Scientist: The target is a DUF4406 domain-containing protein from Actinomyces, with the sequence: MRLYIAGPITGTDDFQAAFSNAAKDLREAGYDVRNPAAISPDAAMEKRRPRDTSWQMWMRVTTAMLATCDGVALLPGWRASRGAMVEADWAEAIGLPVMEIDDWLEERRYA

The starting minibinder is: SERSLRIFEAFFARLPEIARTVPESEQRAAVREALREYLRALGRDPDDVDEADVDALDVFVASLRRQ

Predicted starting complex, target first:
């Protein structure tokens, strides 16, 4: 089962660590993982307007990545992220499971 | 930074070019090389390329072939 990690990119190197740690935890639990932060240029991307070409390019790439996944793992603070909100809504619209990362880890414990 | 955003934009521009000009059987390898060059330009290790990222970008490139 392949999970896409969605969460805030908030302008520090801490966002890459948060995504990396989440990816590590999910992989250790037996999930396959797609981590968009691994290819993110930096947190300035979240400050771009929807009409900015760089934001459009970023969302096209990450949506393609999401489209290969079976579910979405939400990081803490995801509701403050424009990208994560879109990704969660898109996944729900096509019937994919969308849960916070702790819920995904809890499910594996009972599987 | 504006520099890293310009590096990303240059990388993204390569993807339609690959879809248009590279033979289909060679496109995944071209995507991998483009991603390696991108990571190198950002100051990251190009050998840290994850094949999962290559797969996602190859899917994106494939979607452009139908345009």

Colleague: Every structure and binding outcome here is a prediction from a modelled interface, not a measurement.

Scientist: What happens with L5F, in the binder's first helix?

Colleague: Predicted affinity increases. Leucine lies against the target's P41, M45 and R48, and phenylalanine keeps those while reaching D42, A44 and S54. Binder E9 also gains contact with target T53 and a hydrogen bond to the S54 backbone, although binder A52 and L57 lose contacts. The broad ring probably covers this patch more fully. This mutant becomes the template.

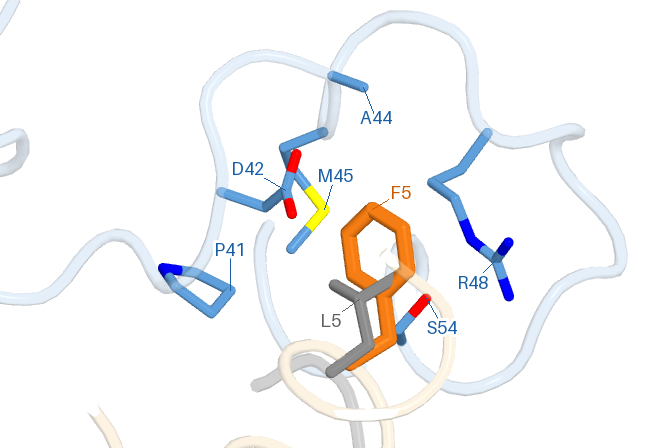
L5F near target P41, D42, A44, M45, R48 and S54, with the old side chain gray, the new one orange and target residues blue. These views use one predicted model apiece and draw its polar contacts as dashes; some don't hold up in repeat predictions, and the text doesn't count them.

Scientist: And F8V/L42F, in helices 1 and 2?

Colleague: Predicted affinity decreases sharply. In the template, F8 rests on the target's P41, M45, M57 and W58, and L42 also meets P41. The mutant has no reliable modelled placement. Valine may leave a gap, or the new ring may crowd the target's proline.

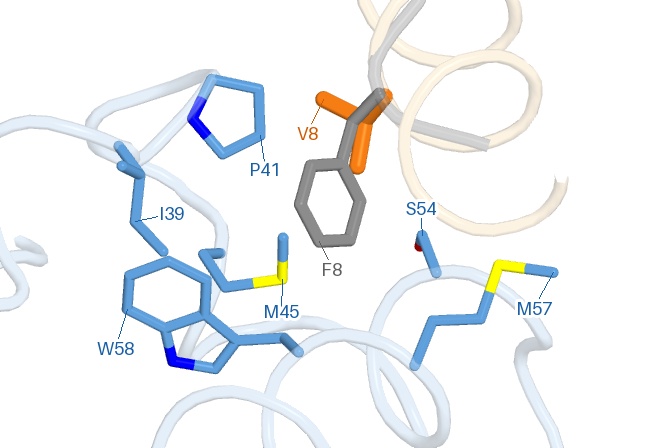
F8V laid onto the earlier design's pose, near target P41, M45, M57 and W58.

Scientist: What about L42I with A56Y, in helix 3?

Colleague: There is a large decrease in predicted affinity, and how the binder sits becomes uncertain. Isoleucine changes the branching of a side chain that meets target P41, while tyrosine adds bulk where alanine lies against target M65. Either could spoil a close fit.

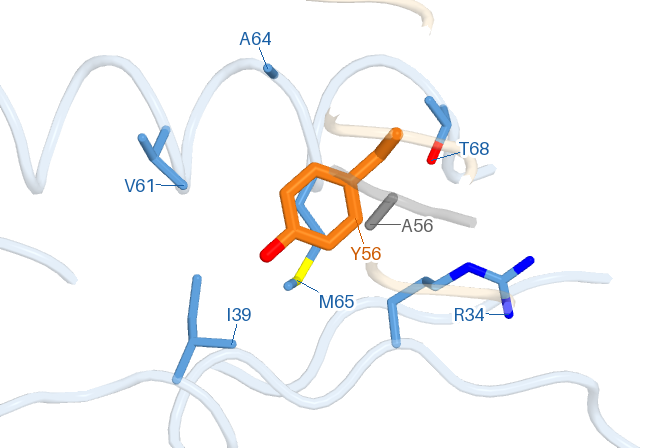
A56Y near target V61, A64, M65 and T68.

Scientist: How does F12Y/L39F fare?

Colleague: It increases predicted affinity, so both mutations enter the template. In helix 1, tyrosine keeps phenylalanine's contacts with target M57, R60 and V61. Position 39, in helix 2, only grazes target A38 before and after. Binder F5 loses target P41, and binder R44 loses its hydrogen bond to the target's S40 backbone. The contacts don't explain the gain.

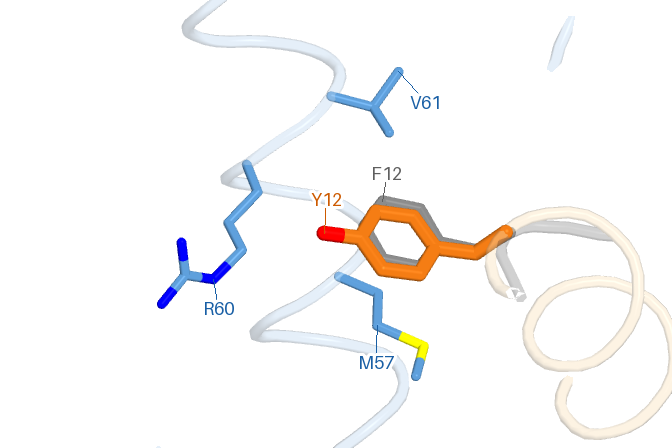
F12Y near target M57, R60 and V61.

Scientist: Suppose this template takes F5L?

Colleague: Predicted affinity decreases steeply. Leucine regains target P41 and keeps M45 and R48, but gives up D42, A44 and S54. Binder S4 and E9 lose their hydrogen bonds to target D42 and S54. New contacts in helix 3 don't compensate, which suggests that the ring helps seat its neighbours in helix 1.

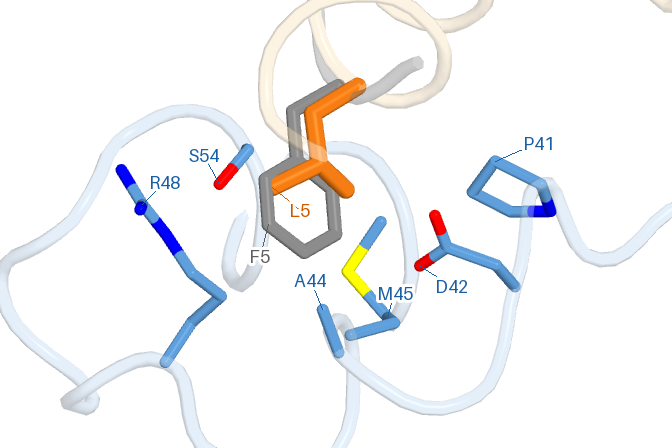
F5L near target D42, A44, M45, R48 and S54.

Scientist: And F5V?

Colleague: That decreases predicted affinity too. Valine reaches only the target's M45 and R48, and binder E9 again loses T53 and its hydrogen bond to S54. Hydrophobicity alone seems insufficient here. Valine costs less than leucine, though, so side-chain size isn't the whole explanation.

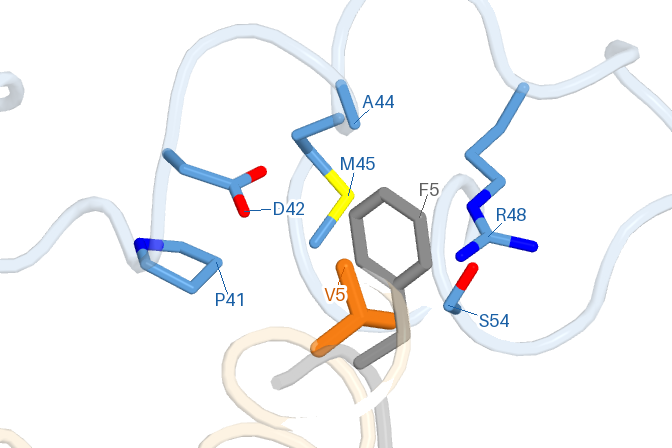
F5V near target D42, A44, M45, R48 and S54.

Scientist: What does F5L/Y12F do?

Colleague: The decrease in predicted affinity is large. Position 5 retains only target M45 and R48, and position 12 keeps M57 and V61 but loses R60. Binder E2's salt bridge to target R48 also goes, while binder D55 gains one to R34. F5L alone is already very costly, so this says little about the tyrosine.

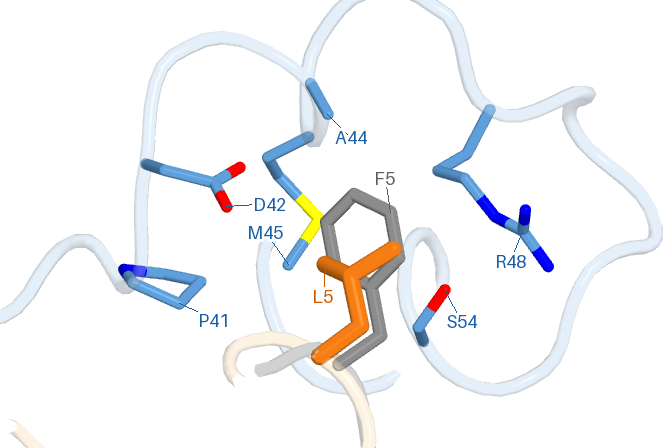
F5L near target D42, A44, M45, R48 and S54.

Scientist: What about S1G/D50E, at the N-terminus and in the loop before helix 3?

Colleague: Predicted affinity increases, and the pair is carried forward. Position 1 hydrogen-bonds to target D42 through its backbone, which glycine can still do. Glutamate preserves aspartate's salt bridge to target R27 with a longer arm. Contact with target I39 passes from binder D53 to L57. The extra reach may let helix 3 settle differently, but neither mutation can take the credit alone.

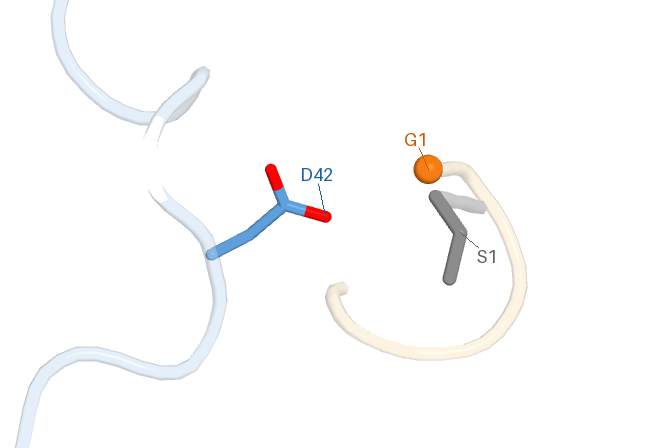
S1G near target D42.

Scientist: How about F5V/F60V?

Colleague: This mutant decreases predicted affinity. Position 5 again retains only target M45 and R48. In helix 3, F60 lies against target V61 and A64, which valine scarcely reaches. Both mutations replace a ring with a short branch, probably leaving hydrophobic surface less well covered.

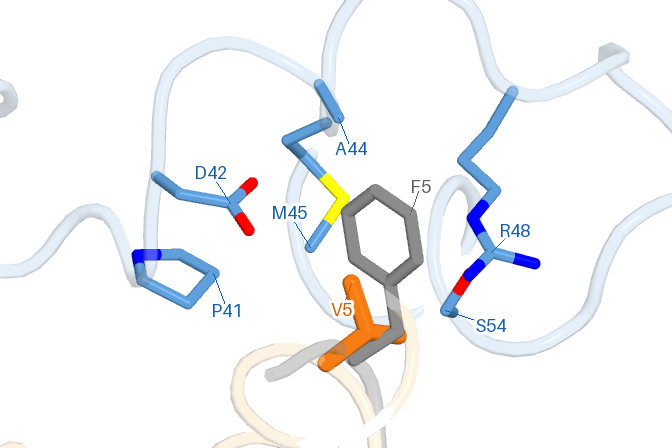
F5V near target D42, A44, M45, R48 and S54.

Scientist: And F5V alone on this template?

Colleague: Again, predicted affinity decreases. Valine loses the target's D42, A44 and S54, binder E9 loses T53 and its hydrogen bond, and binder Y38 loses P41. These losses also appear in the double mutant, so its result doesn't establish a separate cost for F60V.

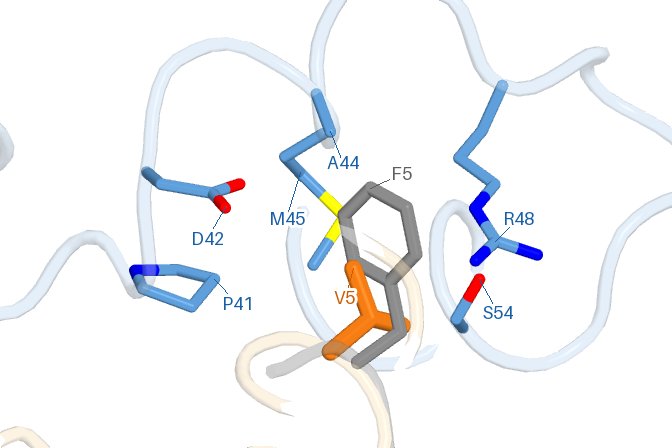
F5V near target D42, A44, M45, R48 and S54.

Scientist: What comes of F8I/Y38V?

Colleague: A large decrease in predicted affinity, with no dependable model of the complex. Template F8 meets target P41, M57 and W58. Y38, in helix 2, lies against target I39 and P41 and hydrogen-bonds to the I39 backbone. Valine has no hydroxyl for such a bond, and removing both rings plausibly strips the cover from P41.

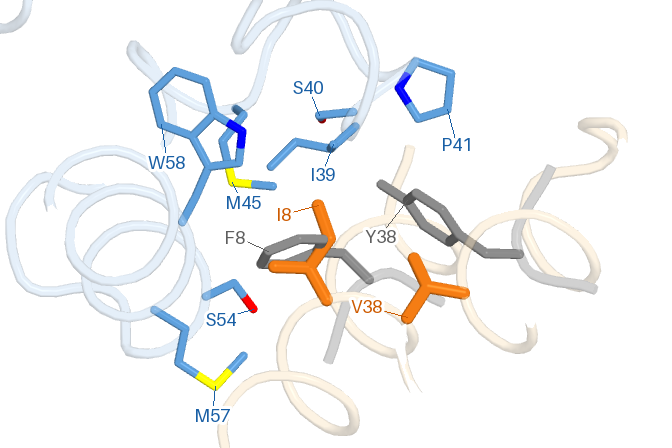
F8I/Y38V near target I39, P41, M57 and W58.

Scientist: And E9I/L35I?

Colleague: Predicted affinity decreases. At position 9, isoleucine still touches target S54 and M57 but loses T53 and the hydrogen bond to the S54 backbone. Position 35, in helix 2, goes from brushing target I39 to having no consistent contact. Losing glutamate's reach and polar tip is a plausible cause, though L35I may contribute.

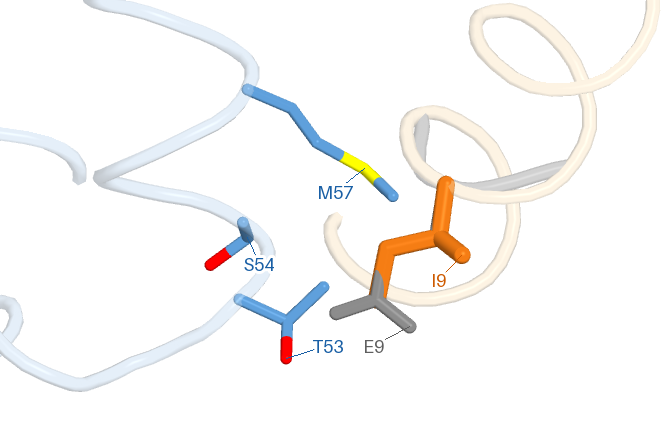
E9I near target T53, S54 and M57.

Scientist: What about L57M/V59A, both in helix 3?

Colleague: They increase predicted affinity and join the template. Binder L57 touches target I39, whereas methionine touches both I39 and V61. Alanine gives up valine's faint contact with target T68. Flexible methionine may fit better between the two hydrophobic residues, and alanine generally favors a helix more than valine does, but their contributions can't be separated.

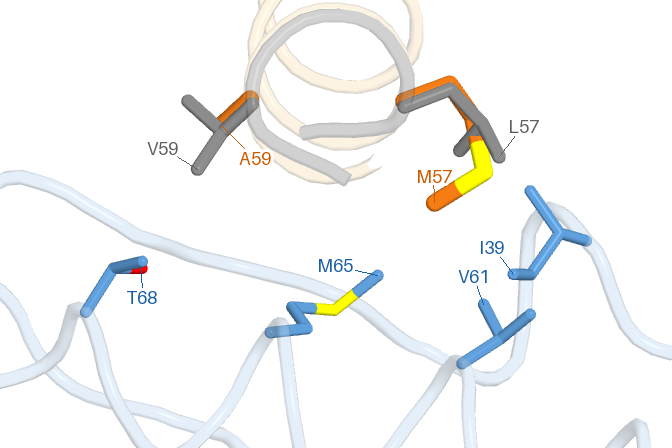
L57M/V59A near target I39, V61, M65 and T68.

Scientist: How does Y38E/A52D turn out?

Colleague: Predicted affinity decreases greatly, and the binder's position is unresolved. Glutamate puts a charge where tyrosine's ring meets the nonpolar target residues I39 and P41, which is probably unfavorable. A52, in helix 3, only skims target R27, V33 and R34. Aspartate might suit those arginines, but any benefit is hidden in this pair.

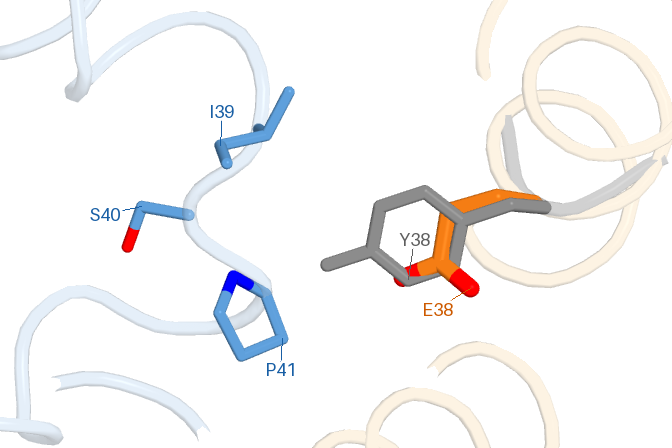
Y38E laid onto the earlier design's pose, near target I39, S40 and P41.

Scientist: And Y38L/R44F?

Colleague: Here too the decrease in predicted affinity is large, and no trustworthy arrangement emerges. Y38 and the loop residue R44 hydrogen-bond to the target's backbone at I39 and A38, respectively. Leucine and phenylalanine side chains can make neither bond, so the binder may lose its polar attachments to this stretch.

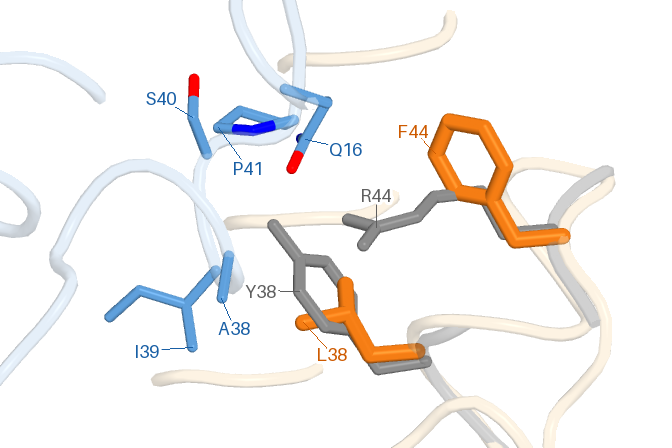
Y38L/R44F laid onto the earlier design's pose, near target A38, I39, S40 and P41.

Scientist: What does E9D do?

Colleague: It decreases predicted affinity. Aspartate still touches target M57 and hydrogen-bonds to S54, but glutamate's bond to the S54 backbone and its snug contact with T53 and S54 are gone. Binder F5 regains target P41 without making up the difference. Since the charge is unchanged, length appears to matter.

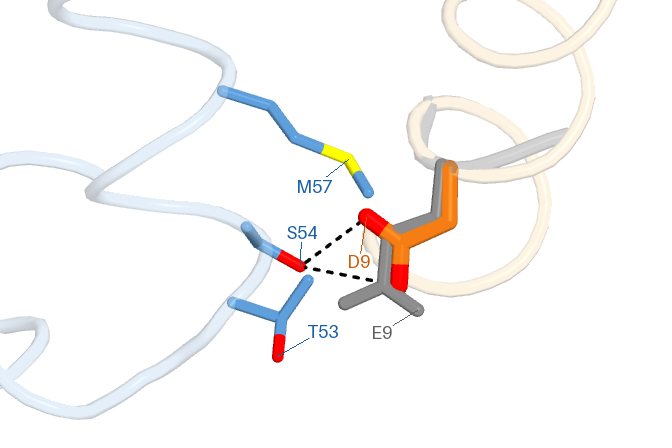
E9D near target T53, S54 and M57.

Scientist: And F8Q/L42I?

Colleague: Predicted affinity decreases by a wide margin, and the models offer no convincing binding mode. Glutamine brings a polar amide to the target's hydrophobic P41, M57 and W58, while isoleucine reshapes the neighbouring contact with P41. L42I also appears in an earlier mutant with a large predicted loss, so F8Q can't be singled out.

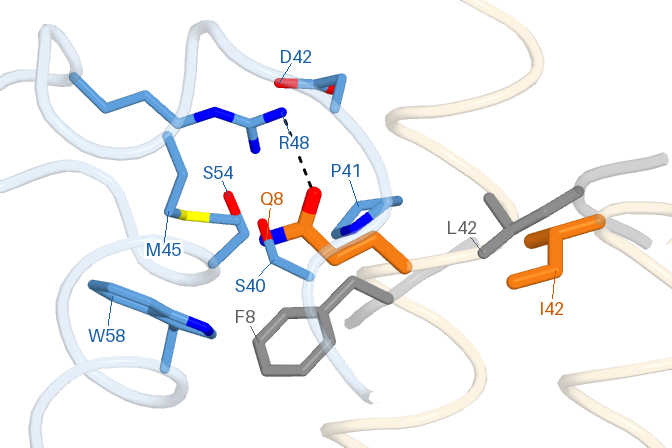
F8Q/L42I near target P41, M45, S54 and W58.

Scientist: What about E2D/E9D?

Colleague: The result is a decrease in predicted affinity. Near the start of helix 1, E2 forms a salt bridge with target R48, which the shorter aspartate hardly reaches. D9 loses the same contacts as before. E9D alone gives a comparable outcome, so the salt bridge's value remains unclear.

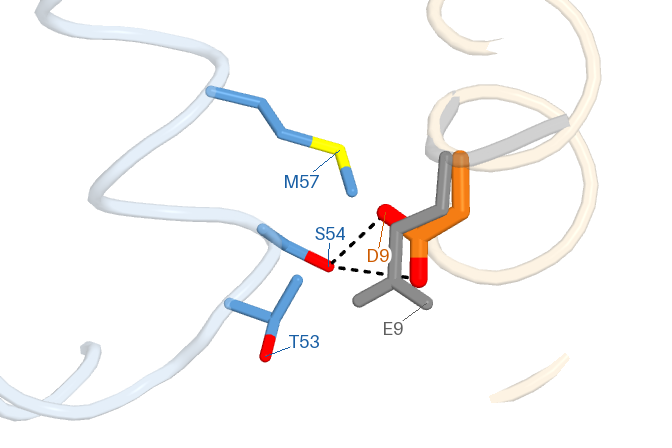
E9D near target T53, S54 and M57.

Scientist: And F8L/E50V?

Colleague: Predicted affinity decreases markedly, and the binder can't be placed with any certainty. Leucine lacks the flat face that F8 presents to target P41, M57 and W58, and valine cannot keep E50's salt bridge to target R27. Either loss could be responsible.

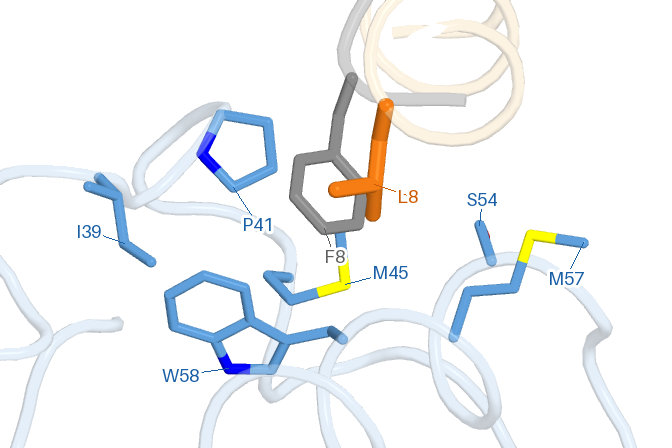
F8L near target P41, M45, M57 and W58.

Scientist: Which design is best overall?

Colleague: The template carrying S1G/L5F/F12Y/L39F/D50E/L57M/V59A. Its modelled interface is confident, and its predicted affinity shows a large increase over the start. Its sequence is: GERSFRIFEAFYARLPEIARTVPESEQRAAVREALREYFRALGRDPDDVEEADVDAMDAFVASLRRQ

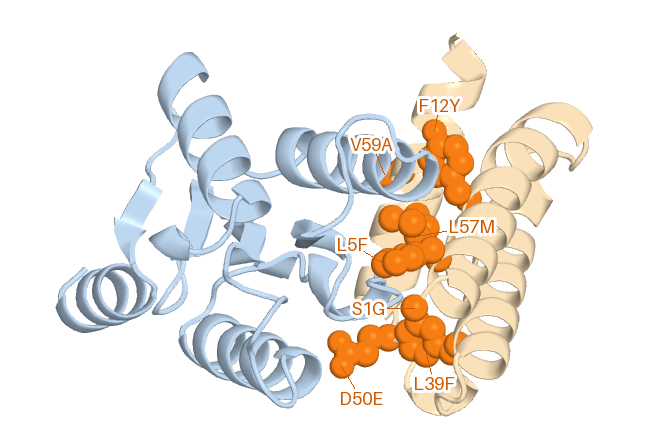
The final complex, with the target pale blue, the binder pale orange and side chains that differ from the start as orange spheres.

Scientist: So what does this target want from a binder?

Colleague: The predictions favor aromatic cover for its hydrophobic surface, edged with polar contacts. The clearest preferences, backed by single mutations, are phenylalanine at binder position 5, spanning target D42, A44, M45, R48 and S54, and glutamate at position 9, long enough to reach T53 and the S54 backbone.

They also favor keeping binder F8 against target P41, M57 and W58, Y38 against I39 and P41 with its hydrogen bond, and L42 beside P41. Every mutant altering one of these has a large predicted loss, though always with a second mutation present.

The evidence is less direct for the rest. The best design sets binder Y12, A56, M57 and F60 against the target's helical surface from M57 to M65. Binder E2 and E50 pair with target R48 and R27, the G1 backbone and S4 hydrogen-bond to target D42, and R44 holds the target's A38 backbone.

The predictions argue against leucine or valine at binder position 5, shortening E9, and replacing the rings at 8 and 38. More tentatively, they discourage bulk at 56 and nonpolar replacements for R44 or E50.